Mutating a nanobody against an AcrIIA9 family protein

The nanobody covers a patch of helices and loops on its target, a Cas9 inhibitor AcrIIA9 family protein from Lachnospiraceae. This surface mixes acidic side chains, hydrophobic residues and exposed backbone. All structures and binding outcomes here are computed predictions, and none is an experimental measurement.

Target sequence: MFDLFGEMTAEEINKTAEGLKNEGDTENVYALAKENGISKEFVEMYLQGDIPALCDAMTAAVGKLDVEMGEKDVKAYSRKIPAEPIVEYLKQKAMEDEAVAVKIREKGKSLAGCLKHVESEARKKVSREKPYLADAVVYRMARDYYMKEAVK

Starting nanobody: QVQLVESGGGLVQAGDSLRLSCAASGRTFSNYLMGWFRQALGKEREFVAVISRSGRSTYYTDSVKGRFTISRDNAKNTVYLQMNSLKPEDTAVYYCARVRGYGGYSFNDELFYNYWGQGTQVTVSS

Numbering is sequential along each chain and follows no antibody scheme. At the start, the nanobody's CDR2 loop lies by target Glu41, Met45 and Asp50, while CDR3 reaches target Ser39, Thr59 and Met95. Each step mutates the parent sequence, meaning the best nanobody so far.

1. Q: What comes of changing tyrosine 59 to tryptophan and arginine 100 to leucine? A: The pair comes out far behind in the prediction. In the parent sequence, Tyr59 rests on target Glu41 and Met45 and hydrogen-bonds to Glu44, while binder Arg100 touches target Met95 and bonds to its backbone. The variant cannot be placed reliably, and this step cannot separate the two mutations.

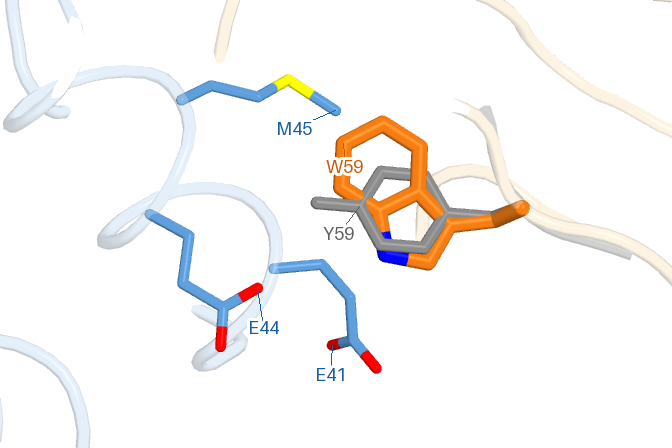
Tyrosine 59 to tryptophan, with the old side chain gray, the new one orange, and target Glu41, Glu44 and Met45 blue. The close-ups each come from a single predicted structure, whose polar contacts are dashed; the text follows the consensus of the predictions, so the two can differ.

2. Q: How does glycine 104 to proline fare? A: It underperforms badly in silico. Gly104 makes backbone hydrogen bonds with target Ser39 and Leu54. Proline lacks an amide hydrogen and restricts the backbone, which may disrupt that pairing, though there is no trustworthy structure to check.

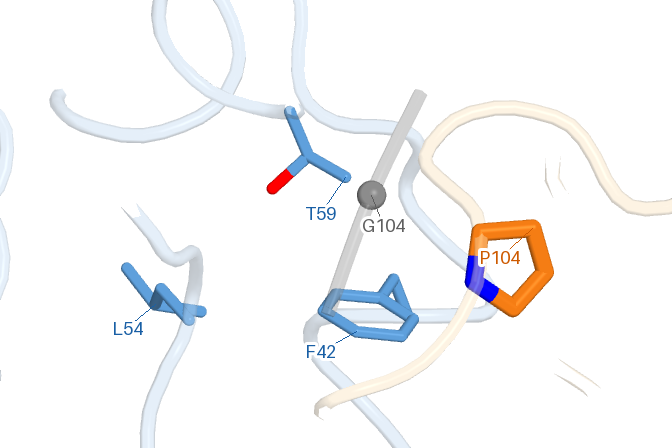
Glycine 104 to proline, beside target Phe42, Leu54 and Thr59.

3. Q: What about arginine 100 to glycine? A: The modelled interaction gets much weaker, and the binding geometry becomes uncertain. Glycine has no side chain to replace arginine's packing and hydrogen bond with target Met95, and it may also loosen CDR3.

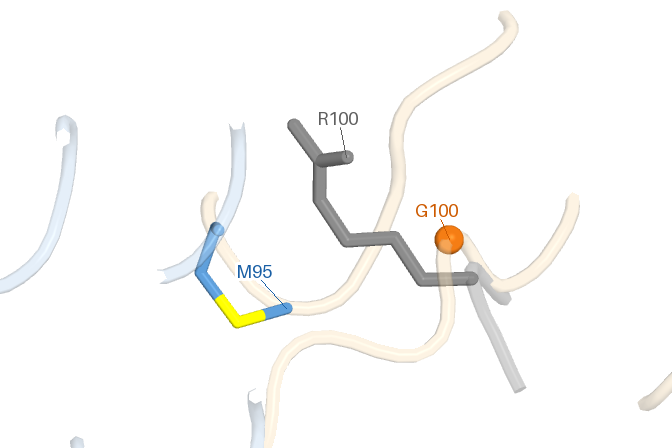
Arginine 100 to glycine near target Met95, with the variant overlaid on the earlier pose.

4. Q: What does tyrosine 59 to arginine do? A: It is predicted to destabilize the complex severely. A positive charge might seem suited to target Glu41 and Glu44, yet no dependable arrangement emerges. Tyrosine's flat ring against target Met45 probably offers something that charge cannot replace.

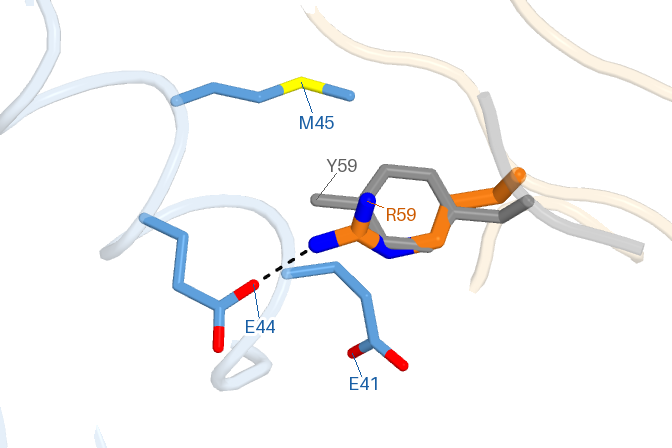
Tyrosine 59 to arginine, with target Glu41, Glu44 and Met45.

5. Q: How do serine 54 to threonine and glycine 104 to proline do together? A: They fall far behind in the prediction. The variant's position is too uncertain to tell whether threonine keeps serine's hydrogen bond to target Asp50. Proline alone causes a large loss in step 2, so threonine cannot be judged.

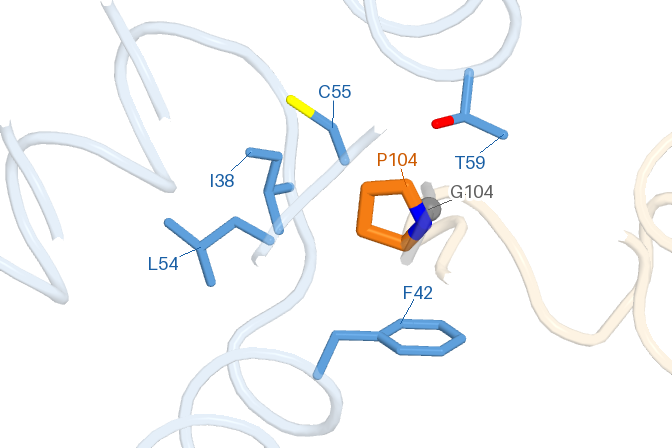
Glycine 104 to proline, among target Ile38, Phe42, Leu54, Cys55 and Thr59.

6. Q: What follows from serine 52 to glycine with arginine 53 to methionine? A: The variant outperforms in silico and becomes the parent sequence. Ser52's hydrogen bond to target Asp50 goes, as does binder Arg56's salt bridge to it. Where Arg53 bonded to Asp50's backbone, Met53 uses its own backbone to bond with both parts of that residue, and lies against target Ile51 and Pro52. The backbones of binder Ser54 and Arg56 also gain bonds to Asp50. Glycine may let the loop settle closer while methionine adds hydrophobic contact, but neither is tested alone.

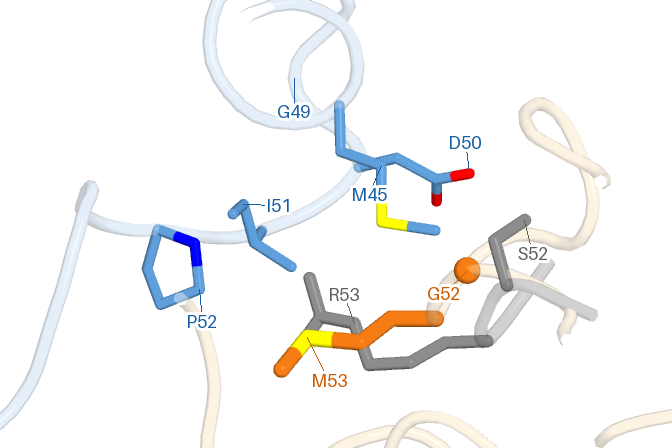
Serine 52 to glycine and arginine 53 to methionine, with target Met45, Asp50, Ile51 and Pro52.

7. Q: And serine 54 to arginine? A: The modelled interaction gets stronger, so the mutation is kept. Serine's side-chain bond to target Asp50 disappears, but the backbone bond stays and binder Gly55 adds another. Binder Tyr105 also gains contact with target Lys91. Arginine's side chain shows no specific contact, so the benefit may come from loop shape or general attraction to an acidic surface.

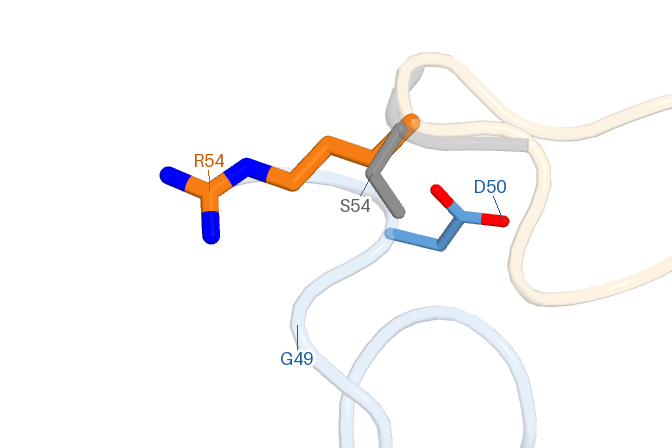
Serine 54 to arginine, beside target Gly49 and Asp50.

8. Q: What is the effect of tyrosine 105 to glycine? A: It comes out behind in the prediction. Tyrosine lies against target Val62, Asp66 and Lys91 and hydrogen-bonds to the lysine, whereas glycine only grazes target Ser39 and Phe42. Binder Gly104 also loses its bond with Ser39, suggesting that the ring both covers surface and steadies the loop.

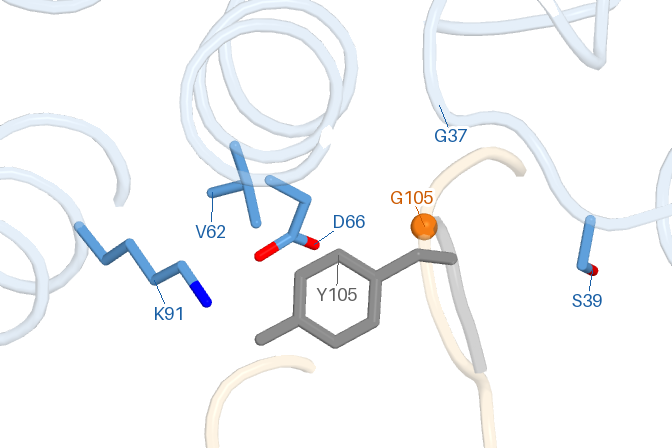
Tyrosine 105 to glycine, with target Ser39, Val62, Asp66 and Lys91.

9. Q: What if glycine 104 to alanine accompanies tyrosine 105 to glycine? A: This pair also underperforms in silico. Ala104 touches target Thr59 but lacks glycine's backbone bond with target Ser39. The added methyl group evidently does not make up for the missing ring.

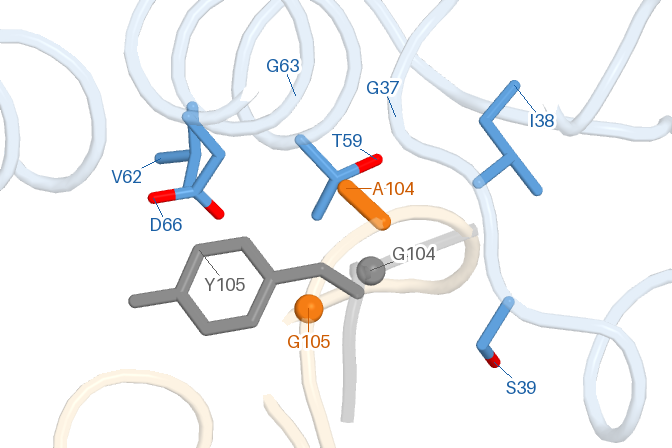
Glycine 104 to alanine and tyrosine 105 to glycine, near target Ser39, Thr59, Val62 and Asp66.

10. Q: Where does glycine 52 to threonine lead? A: It is predicted to destabilize the complex greatly. Threonine presses on target Met45 and Asp50, which glycine hardly reaches, but binder Met53 loses both hydrogen bonds to Asp50, and binder Leu33 leaves target Ile51. The branched side chain seems to act as a wedge.

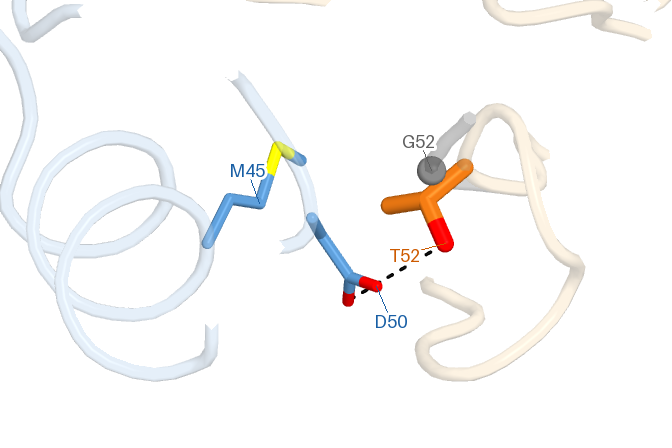
Glycine 52 to threonine, beside target Met45 and Asp50.

11. Q: What about serine 57 to arginine plus glycine 104 to aspartate? A: The modelled interaction weakens sharply, leaving no reliable pose. Ser57 hydrogen-bonds to target Gln48 and Asp50, and binder Gly104 pairs with target Ser39. Either larger replacement could crowd its site, and aspartate brings negative charge to an acidic surface.

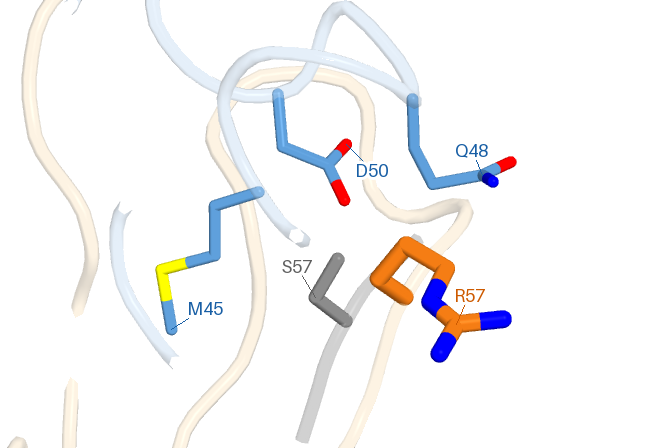
Serine 57 to arginine, with target Met45, Gln48 and Asp50.

12. Q: How do glycine 101 to asparagine and tyrosine 105 to lysine fare? A: In silico, they underperform by a wide margin. Asn101 bonds to target Asp56, which glycine only brushes, and meets target Thr59 and Met95. However, Lys105 keeps only Asp66 of tyrosine's target partners, and binder Leu111 loses target Val62 and Lys91. The lost packing may outweigh the gains, though each mutation's share is unknown.

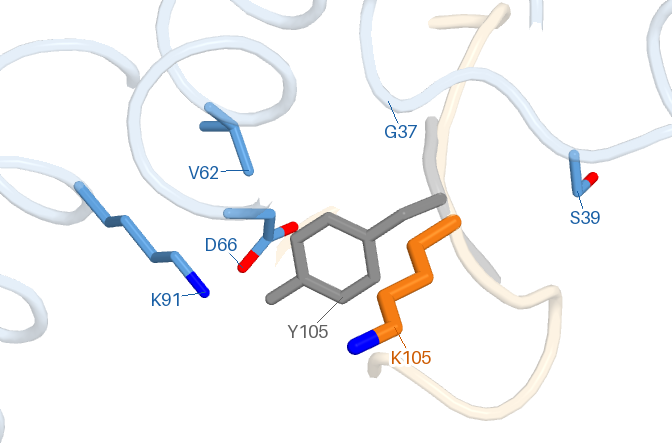
Tyrosine 105 to lysine, near target Val62, Asp66 and Lys91.

13. Q: What does glycine 55 to leucine bring? A: The prediction puts it far behind. Leucine retains the backbone bond to target Asp50 and adds packing there and on Gly49. Meanwhile, binder Arg56 stops resting on Asp50, and binder Tyr105 loses target Lys91. Perhaps this turn needs a backbone shape that glycine adopts more easily.

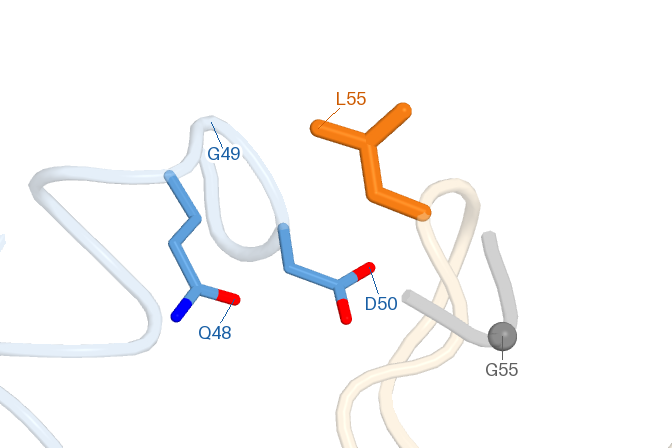
Glycine 55 to leucine by target Gln48, Gly49 and Asp50, with the old binder overlaid on the new pose.

14. Q: And tyrosine 102 to leucine? A: The modelled interaction becomes much weaker. Tyrosine spans target Ile51, Pro52, Ala53, Cys55 and Asp56. Leucine misses Ile51 and Ala53, and the backbone bond to target Thr59 goes too. Hydrophobicity alone seems insufficient without the ring's breadth.

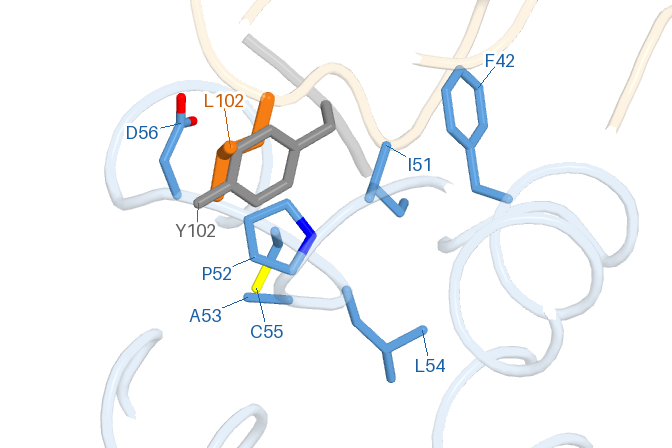
Tyrosine 102 to leucine, with target Phe42 and Ile51 through Asp56.

15. Q: What comes of serine 57 to tyrosine with leucine 111 to isoleucine? A: Together they are predicted to destabilize the complex markedly. Tyr57 touches more surface but lacks serine's side-chain bonds to target Gln48 and Asp50, and binder Tyr59 loses target Glu41 and Glu44. Ile111 keeps target Met95 while giving up Val62, Lys91 and Gln92. Either set of losses could be responsible.

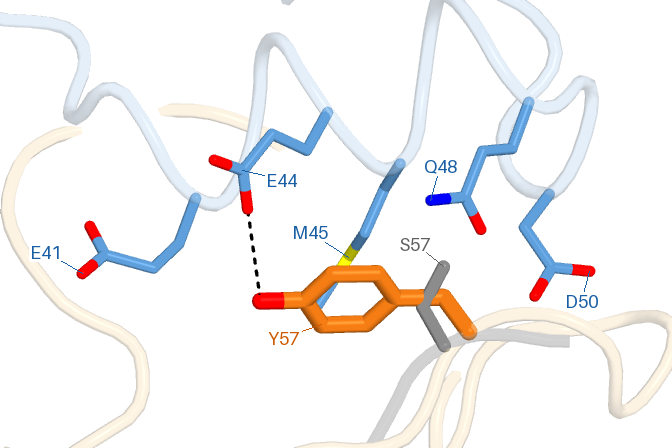
Serine 57 to tyrosine, among target Glu41, Glu44, Met45, Gln48 and Asp50.

16. Q: How does glycine 103 to valine do? A: It underperforms heavily in silico. Glycine only skims the target, while valine leans on target Ile51, Cys55 and Asp56. Binder Tyr102 loses target Ala53 and binder Tyr105 loses target Lys91, so the extra bulk probably displaces its neighbours.

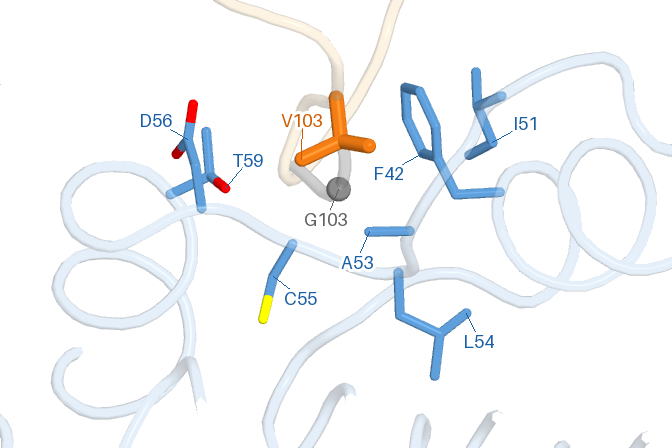
Glycine 103 to valine near target Ile51, Cys55 and Asp56, with the old binder overlaid on the new pose.

17. Q: What is the effect of phenylalanine 107 to valine? A: It comes out ahead in the prediction and joins the parent sequence. Valine keeps contact with target Glu41 and Phe42 but no longer reaches Met45. A smaller hydrophobic group may fit more easily, but the contacts do not explain the gain.

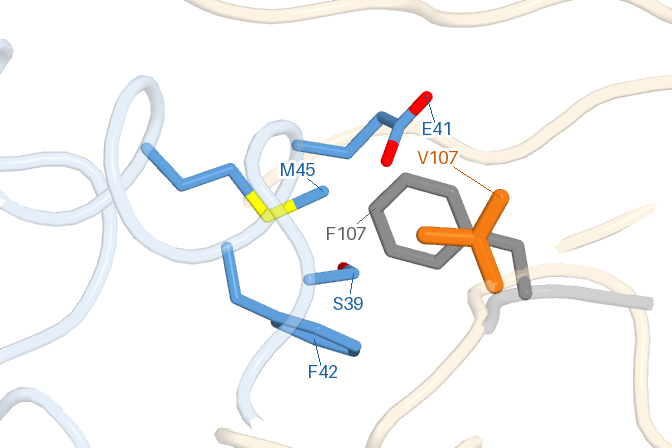
Phenylalanine 107 to valine, with target Ser39, Glu41, Phe42 and Met45.

18. Q: What does valine 107 to glutamate do? A: The modelled interaction gets far weaker. Glutamate keeps valine's packing partners and adds a hydrogen bond to target Ser39, but it sits close to the negative charge of target Glu41. Repulsion probably costs more than the bond returns.

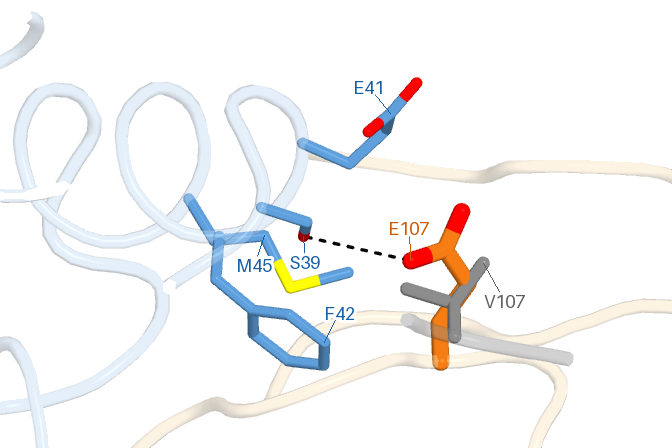
Valine 107 to glutamate, beside target Ser39, Glu41, Phe42 and Met45.

The best design is that of step 17, which comes out far ahead of the start in the prediction and has a confidently modelled interface. It carries serine 52 to glycine, arginine 53 to methionine, serine 54 to arginine and phenylalanine 107 to valine.

Final nanobody: QVQLVESGGGLVQAGDSLRLSCAASGRTFSNYLMGWFRQALGKEREFVAVIGMRGRSTYYTDSVKGRFTISRDNAKNTVYLQMNSLKPEDTAVYYCARVRGYGGYSVNDELFYNYWGQGTQVTVSS

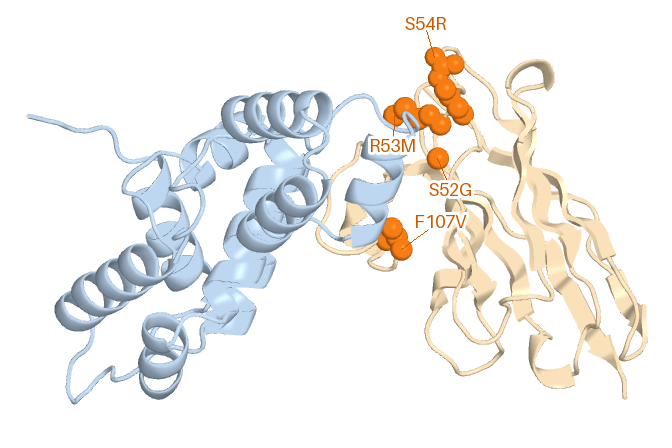
The final complex, with the target pale blue, the binder pale orange and the mutated side chains as orange spheres.

For this target, the predictions favor a CDR2 that surrounds target Asp50 with backbone hydrogen bonds from binder positions 53 to 57. The preferred loop has glycine at 52 and 55, hydrophobic methionine at 53, arginine at 54 and small, polar serine at 57. Nearby, binder Tyr59 supplies a ring for target Met45 and a hydrogen bond to target Glu44.

In CDR3, they favor broad tyrosine rings at 102 and 105, with glycines between them so that the backbone can approach target Ser39. They also favor compact, uncharged valine at 107, and keeping Arg100 and probably Leu111 against target Met95. The changes to avoid are bulk at binder positions 52, 55 and 103, proline at 104, loss of the interface tyrosines, and negative charge beside target Glu41. In these models, a new contact seldom pays when neighbouring residues lose theirs.